The target is a putative acyltransferase from Pseudomonadota: MVWSPAKPAPETYLQKAQDRIIFVAEDDSGQIIGYGDLELNGHIDHLYTHPDWVGTGVGTAVYQALEAAARKKGMVLLFVEASESARYLFERQGFHIDNRNDFSINNVPIHNYRMSKQLA

The starting antibody Fv, with VH and VL each numbered sequentially, is: VH: EVQLVQSGAEVKKPGESLKISCKGSGYFSSFLVAGWVRQMPGKGLEWMGDILIPLNHAYYSEKFKVQVTISADKSISTAYLQWSSLKASDTAMYYCARWTHGDDYYYAYWGQGTLVTVSS VL: DIVMTQTPLSLSVTPGQPASISCRSSQSVVAKGGITLLHWYLQKPGQSPQLLIYEASNRFEGVPDRFSGSGSGTDFTLKISRVEAEDVGVYYCMQRVKYPYTFGQGTKVEIK

Predicted starting complex, target first:
Amino acid sequence: MVWSPAKPAPETYLQKAQDRIIFVAEDDSGQIIGYGDLELNGHIDHLYTHPDWVGTGVGTAVYQALEAAARKKGMVLLFVEASESARYLFERQGFHIDNRNDFSINNVPIHNYRMSKQLA
Amino acid sequence: EVQLVQSGAEVKKPGESLKISCKGSGYFSSFLVAGWVRQMPGKGLEWMGDILIPLNHAYYSEKFKVQVTISADKSISTAYLQWSSLKASDTAMYYCARWTHGDDYYYAYWGQGTLVTVSS
Amino acid sequence: DIVMTQTPLSLSVTPGQPASISCRSSQSVVAKGGITLLHWYLQKPGQSPQLLIYEASNRFEGVPDRFSGSGSGTDFTLKISRVEAEDVGVYYCMQRVKYPYTFGQGTKVEIK
Repeated sequence: MVWSPAKPAPETYLQKAQDRIIFVAEDDSGQIIGYGDLELNGHIDHLYTHPDWVGTGVGTAVYQALEAAARKKGMVLLFVEASESARYLFERQGFHIDNRNDFSINNVPIHNYRMSKQLA
Repeated sequence: EVQLVQSGAEVKKPGESLKISCKGSGYFSSFLVAGWVRQMPGKGLEWMGDILIPLNHAYYSEKFKVQVTISADKSISTAYLQWSSLKASDTAMYYCARWTHGDDYYYAYWGQGTLVTVSS
Repeated sequence: DIVMTQTPLSLSVTPGQPASISCRSSQSVVAKGGITLLHWYLQKPGQSPQLLIYEASNRFEGVPDRFSGSGSGTDFTLKISRVEAEDVGVYYCMQRVKYPYTFGQGTKVEIK
């Protein structure tokens, strides 16, 4: 995984620094291969790994950068709405399932998991 | 109430420009990755590209990279597919589709499609 | 490019009988870390595609349990244990492990 706080994407760095914490991972050509953002209340809104980089540690490294930044900011709780597949990533990072959210969209049942992790 | 609503059908002449849209809305509010899929009349599905909406960062199939522009406006949760100069061979149905989260590597939700007809 | 080959291309099934669709990829569709990035979609007549099976074997929410997916590496199968009239349409496999992402040619399922 490449985490590069000294090499932020110019667009992302300028646009996102004011209202949330953002980490971007890039490959050698500048292609974005990882993205994560953390709202100042402790909410992880997005955690993205490019499909060509699945299983390479990019997702974990982006997450760990968000957690480190959260701790530096003094946040006491991280929380997320995770899909079934994302649940395993967050469980491995020490998150617990708080509840399952069930709903229907266009007559298709959908669920996710509210998960959280205490930092302090 | 997650919905993907695409702009209406288009009838165009060769050489004209066109920009079609795909607007996400609903319960999740987050519209992280959208993709565009072409289906020529009577043919199968072809992946055209994806867009990471928060960063307006597009990933293209090499086949389509110089023929179309994929872009996004995250402030209105909208992805776009754009031609600068249409050809008769661009006649097709165009679908947008989305992931639920960045760790879901499949198109969970699809728009209704936009039929583009290009004829002399 | 990873070529996705579906067999058969057309399938005519008596209602209530099983159906099986094969998808073979020209290269492994298993990502580093072991995740199989192979998905199955159904496009019913006049409709948008809909997700049936993700990551080879997981049924998407709302998909009836008569649909199942299996396989590994380069060889994958979608099974319908008892075909119903609403299952008519074109089934596509898709890989997302390697750029450019590709679909199979489709398998048309119809009721005889």

All structures and binding effects here are computed, not measured.

## Variant 1

The variant with VL G33N and Y101F is predicted to be a far better binder than the starting sequence. VL Asn33 rests against target Gly55, which the glycine only grazed. VL Phe101 keeps the tyrosine's contact with target Pro51 but, lacking a hydroxyl, gives up the hydrogen bond to Asp52. Nearby, VL Tyr99 settles against target His50 and Pro51. Closer packing may explain the gain, though neither edit can be credited alone. Both enter the parent sequence, on which the next edits are made.

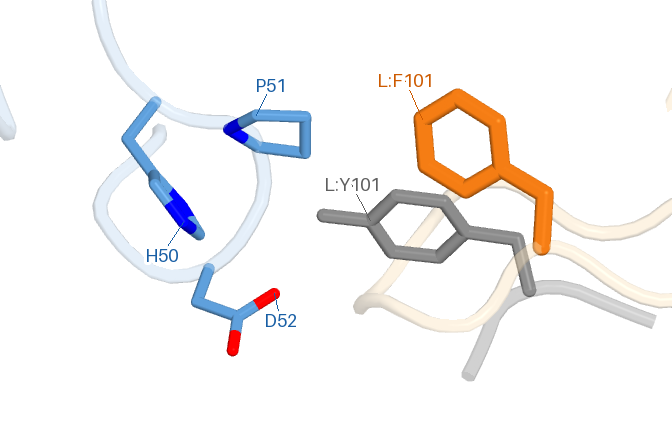
VL Y101F beside target His50, Pro51 and Asp52, with the old side chain gray, the new one orange and target residues blue. Throughout, dashed lines are the polar contacts of just the one model drawn; the description keeps to bonds found in a majority of the models.

## Variant 2

For binding to the target, VL Y99I is predicted to be strongly detrimental. Isoleucine retains the contact with target His50 and the backbone hydrogen bond to Asp52, but here it misses Pro51. Aromatic rings stack well on proline, and losing that contact probably accounts for the drop.

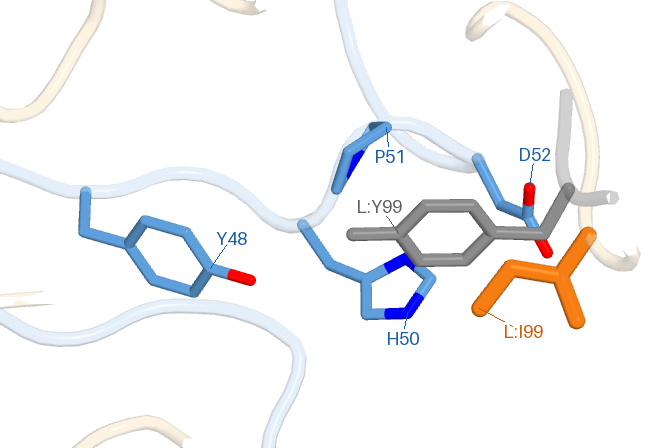
VL Y99I beside target His50, Pro51 and Asp52.

## Variant 3

After VH L32V and VL F101R, the modelled binder holds on much more loosely than the parent sequence does. VH Leu32 spans target Tyr35, His46 and Tyr48, whereas the shorter valine reaches only His46. VL Arg101 trades packing against target Pro51 for a salt bridge with Asp52, which apparently cannot make up for the nonpolar contact lost at the two sites.

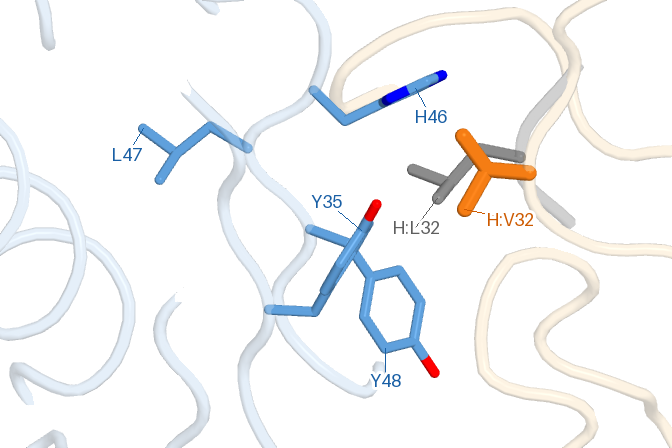
VH L32V beside target Tyr35, His46 and Tyr48.

## Variant 4

With VH L32F plus VL V97L and Y99A, the model looks like a far worse binder than the parent sequence. VH Phe32 keeps the leucine's partners, and VL residue 97 stays peripheral. The clearest loss is at VL Ala99, too small to cover target His50 and Pro51. That is the likeliest cause, although it is not isolated.

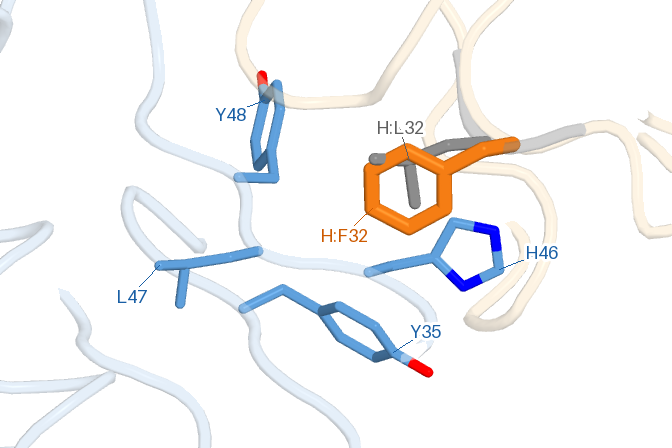
VH L32F beside target Tyr35, His46 and Tyr48.

## Variant 5

In silico, affinity with VH W99I and D103S declines relative to the parent sequence. The broad ring of VH Trp99 lies against target Tyr48 and Pro51, while isoleucine finds no lasting partner. VH Ser103 still touches target Ala86 but lacks the aspartate's hydrogen bond to Ser83. Either loss could contribute.

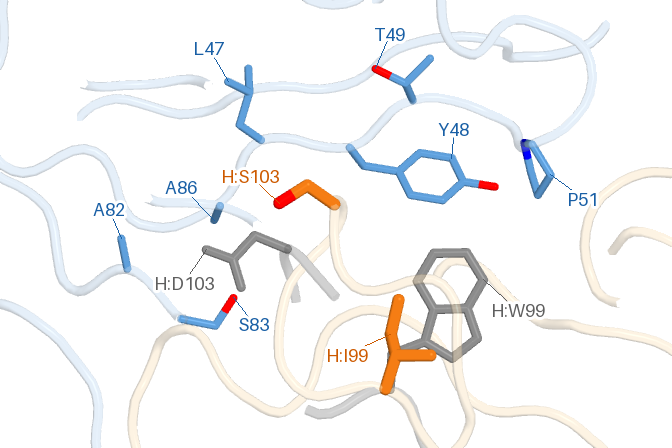
VH W99I and D103S beside target Tyr48, Pro51, Ser83 and Ala86.

## Variant 6

Should the binder carry VL N33H, its affinity is expected to hold steady. The larger histidine meets target Val54 as well as Gly55, and the binder shifts its pose. The added contact brings no clear benefit, so the parent sequence keeps asparagine.

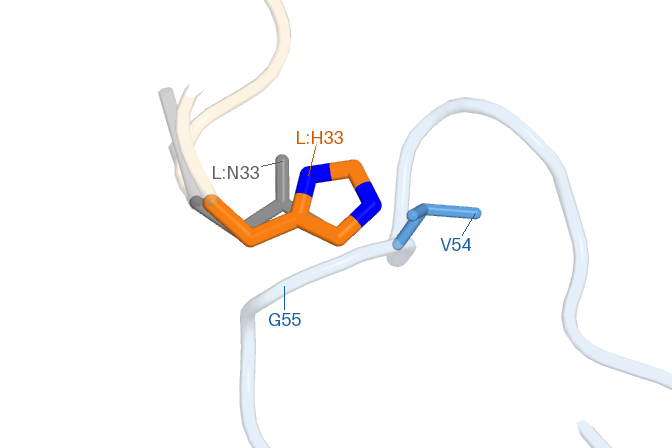
VL N33H beside target Val54 and Gly55.

## Variant 7

The VH Y59T variant is predicted to be a worse binder than the parent sequence. The tyrosine lies against target Gln31, Tyr48 and His50, and hydrogen-bonds to Tyr48 and the Ile32 backbone. Threonine also has a hydroxyl but sustains none of these contacts, suggesting that the position needs the ring's reach.

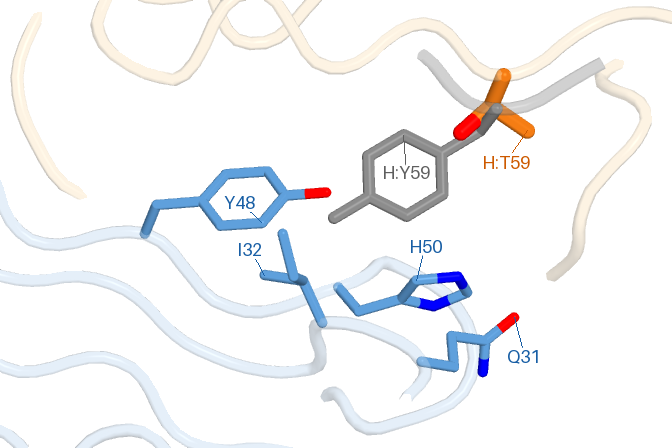
VH Y59T beside target Gln31, Ile32, Tyr48 and His50.

## Variant 8

Pairing VH Y59D with VL K98Y is strongly detrimental to computed binding. VH Asp59 only brushes target Gln31 and His50, forfeiting the tyrosine's packing and hydrogen bonds, while VL Tyr98 gains contact with target Asp52. The larger penalty than with threonine could reflect either the new negative charge or the VL edit.

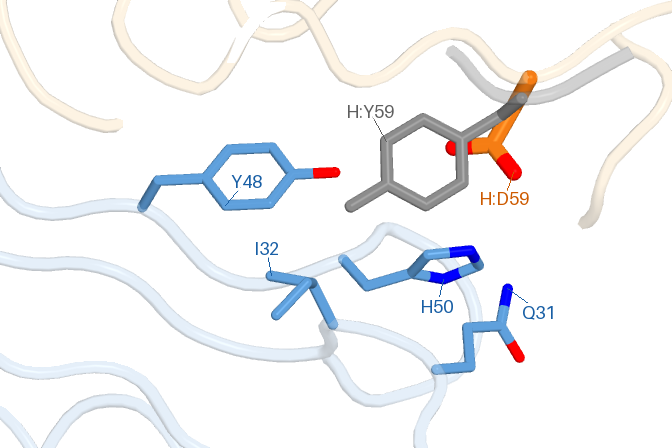
VH Y59D beside target Gln31, Ile32, Tyr48 and His50.

## Variant 9

After VL R96A, the binder is predicted to hold on more tightly than the parent sequence does. Both side chains make only glancing contact with target Pro51, so direct contacts do not explain this. Elsewhere, VH Ser30 gains a hydrogen bond to target His46, and VH His57 gains one to the target Ile32 backbone. Removing a bulky, charged residue may let the loops settle. The edit is carried forward.

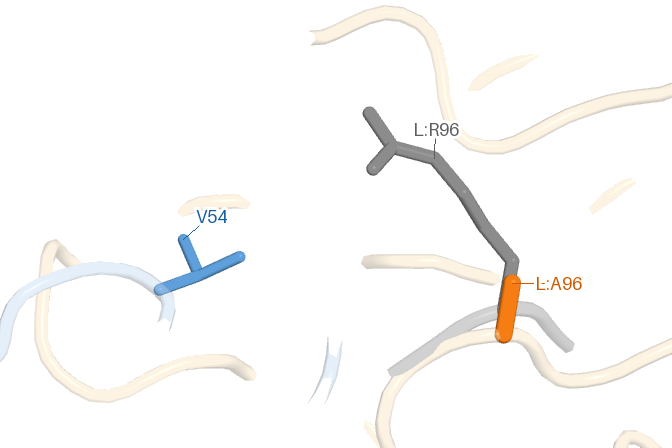
VL R96A with target Val54.

## Variant 10

Combining VH L52V and L55M with VL E61Q gives what looks, in the model, like a far worse binder than the parent sequence. VL Gln61 adds hydrogen bonds to target Ile110 and His111, and VH Met55 reaches target Tyr13. However, both VH Val52 and VH Leu32 lose touch with target Tyr35. Uncovering that ring may outweigh the gains.

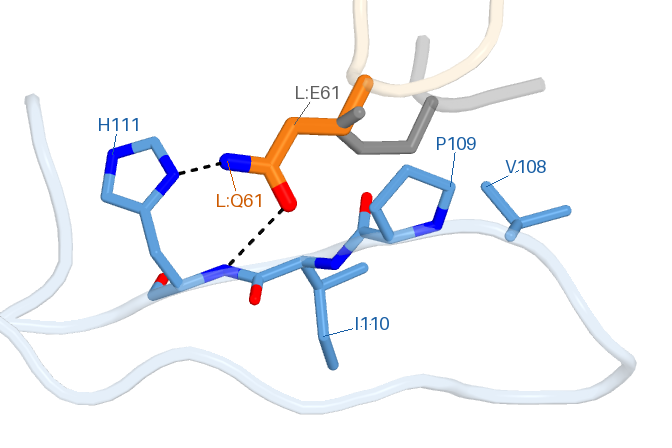
VL E61Q beside target Pro109, Ile110 and His111.

## Variant 11

With VH S30K and VL E61F, computed affinity is on par with the parent sequence. VH Lys30 loses the serine's hydrogen bond to target His46 and only skims the acidic Asp45 and Glu81. VL Phe61 keeps target Pro109 while exchanging Ile110 for Val108. These effects may be small or may cancel, and neither edit is kept.

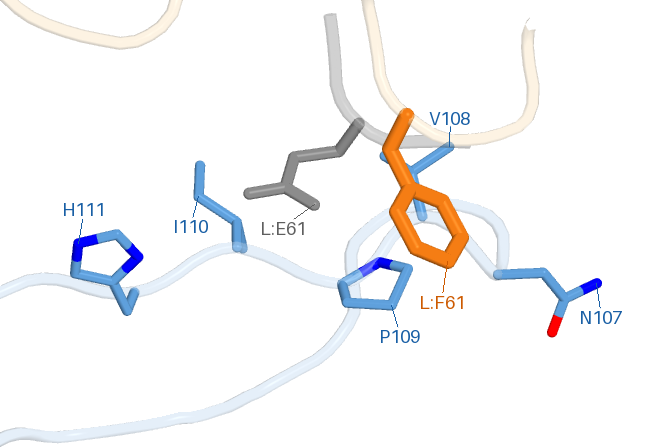
VL E61F beside target Val108, Pro109 and Ile110.

## Variant 12

Should the binder carry VH L32I and Y109F, its predicted affinity stays about level. VH Ile32 keeps target His46 but loses Tyr35, while VH Phe109 contacts target Ile110 in addition to Ile105. One hydrophobic contact plausibly offsets the other. The parent sequence is unchanged.

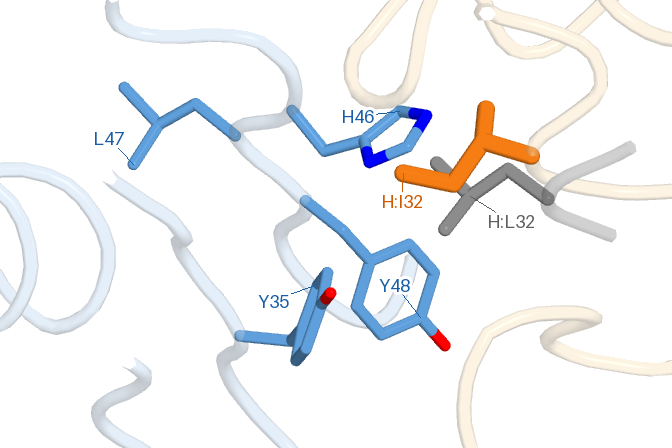
VH L32I beside target Tyr35, His46 and Tyr48.

## Variant 13

The variant with VH Y27D, L32Y and G102W is modelled as a worse binder than the parent sequence. VH Trp102 fills space that glycine left open among target His46, Leu47, Tyr48, Ala86 and Phe90. Meanwhile, VH Asp27 loses the aromatic contact with target Phe103, and VH Tyr32 misses target Tyr35. Those losses may dominate, but the tryptophan's own effect cannot be separated from them.

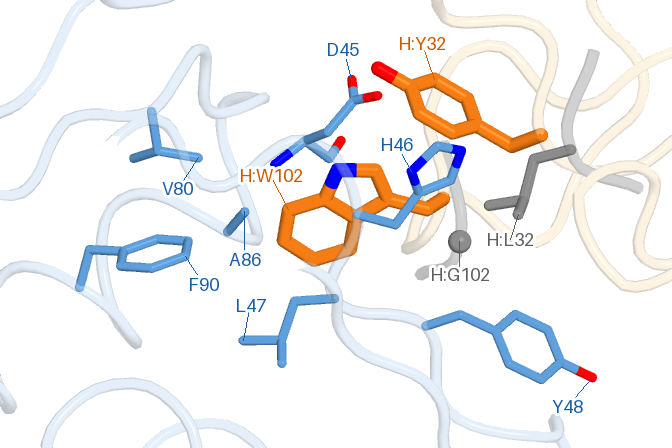
VH G102W and L32Y beside target His46, Leu47, Tyr48 and Phe90.

## Variant 14

Together, VH S30T, VL K32S and VL Y99A are predicted to be highly detrimental. VH Thr30 preserves the hydrogen bond to target His46. VL Ser32 replaces packing against target Gly55 and Thr56 with hydrogen bonds to that loop's backbone. VL Ala99 again uncovers target His50 and Pro51, making it the main suspect, as in variant 4.

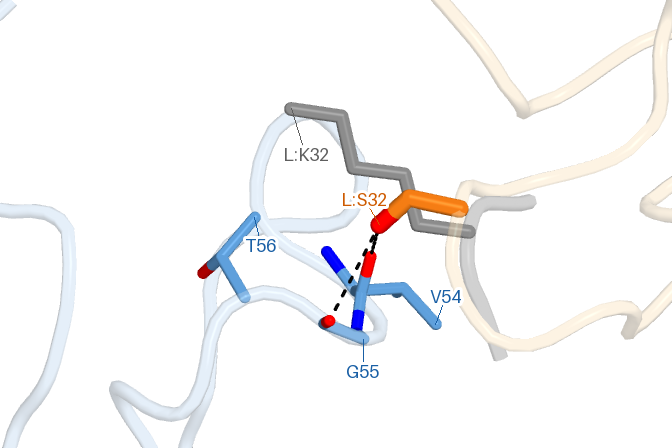
VL K32S beside target Val54, Gly55 and Thr56.

## Variant 15

After VH V33F with VL K32V and Y99T, the binder's predicted grip is much looser than that of the parent sequence. VL Thr99 adds a hydrogen bond to target Asp52 but leaves His50 and Pro51, and VL Val32 loses target Thr56. VH Phe33 still meets target Tyr48, although VH Leu52 no longer does, perhaps through crowding. Lost packing again seems to outweigh a polar gain.

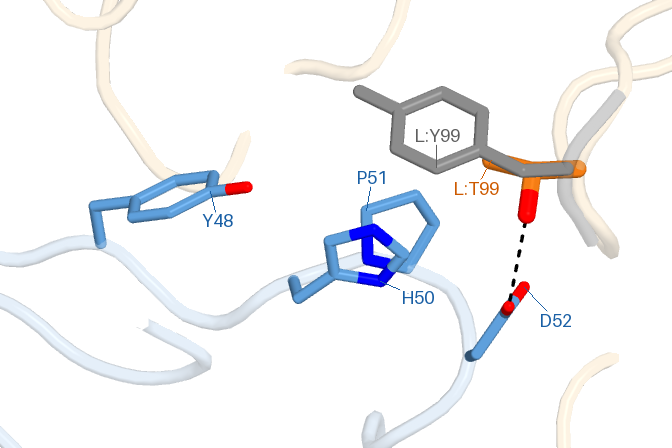
VL Y99T beside target His50, Pro51 and Asp52.

## Variant 16

With VH H57Y and G102H plus VL Y99I, the model looks like a better binder than the parent sequence. Where glycine offered almost nothing, VH His102 nestles among target Ile44, His46, Leu47 and Phe90 and hydrogen-bonds to the Leu47 and Glu81 backbones. A compact polar ring suits a site that mixes nonpolar side chains with accessible backbone. VH Tyr57 keeps the histidine's contacts and adds target Tyr13.

VL Y99I hurt predicted binding on its own, but here isoleucine reaches target Pro51 as well as His50. It may be tolerated for that reason, or the VH edits may cover its cost. All three are carried forward.

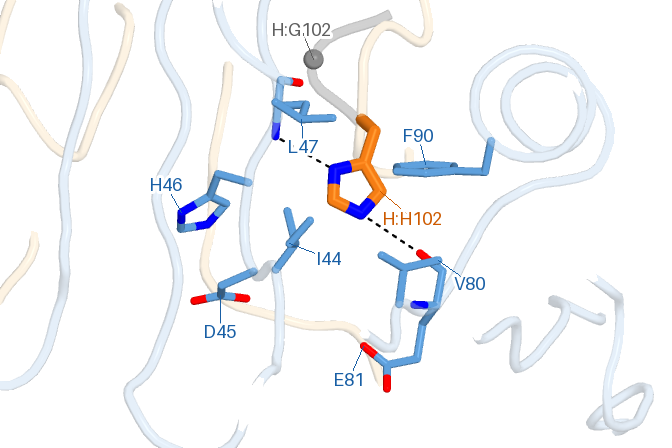
VH G102H beside target Ile44, His46, Leu47, Glu81 and Phe90.

## Variant 17

In silico, VL V97K and F101L leave affinity on par with the parent sequence. VL residue 97 remains at the fringe of target Pro51 and Asp52. VL Leu101 loses the phenylalanine's contact with target Pro51, which appears dispensable in this background. Neither edit is kept.

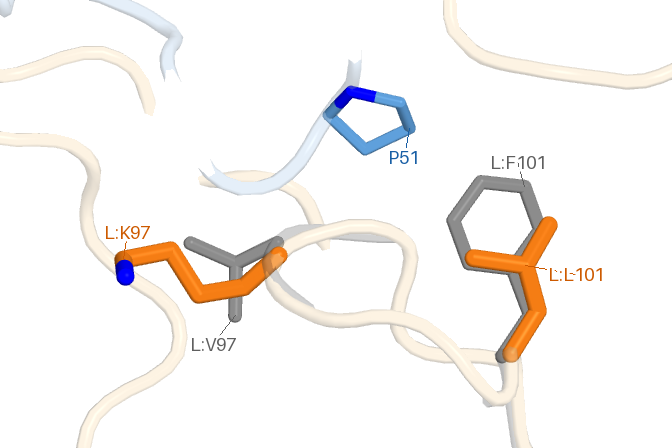
VL V97K and F101L beside target Pro51.

## What the predictions favor

Variant 16 is the best overall and is predicted to bind far better than the start. It carries VH H57Y and G102H with VL G33N, R96A, Y99I and Y101F: VH: EVQLVQSGAEVKKPGESLKISCKGSGYFSSFLVAGWVRQMPGKGLEWMGDILIPLNYAYYSEKFKVQVTISADKSISTAYLQWSSLKASDTAMYYCARWTHHDDYYYAYWGQGTLVTVSS VL: DIVMTQTPLSLSVTPGQPASISCRSSQSVVAKNGITLLHWYLQKPGQSPQLLIYEASNRFEGVPDRFSGSGSGTDFTLKISRVEAEDVGVYYCMQAVKIPFTFGQGTKVEIK

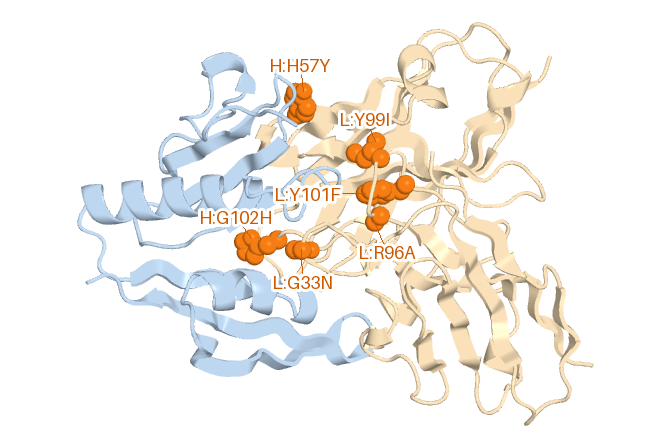
The final complex, with the target pale blue, the binder pale orange and side chains that differ from the start as orange spheres.

The predictions favor hydrophobic cover over target Tyr35 and Tyr48, supplied by VH Leu32, Leu52 and Trp99, with a far-reaching aromatic at VH 59. The best design also places tyrosine at VH 57, a hydrogen-bonding ring at VH 102 beside target Leu47, and VH Tyr27 against target Phe103. On VL, the preference is for alanine over arginine at 96 and for a side chain at 99 that covers both target His50 and Pro51. Tyrosine does this, whereas isoleucine depends on its surroundings. VL 33 accepts either asparagine or histidine.

The edits to avoid are short or small polar replacements at VH 59 and VL 99, and combinations that strip packing from target Tyr35 or Tyr48. In these models, an extra hydrogen bond or salt bridge does not make up for such losses.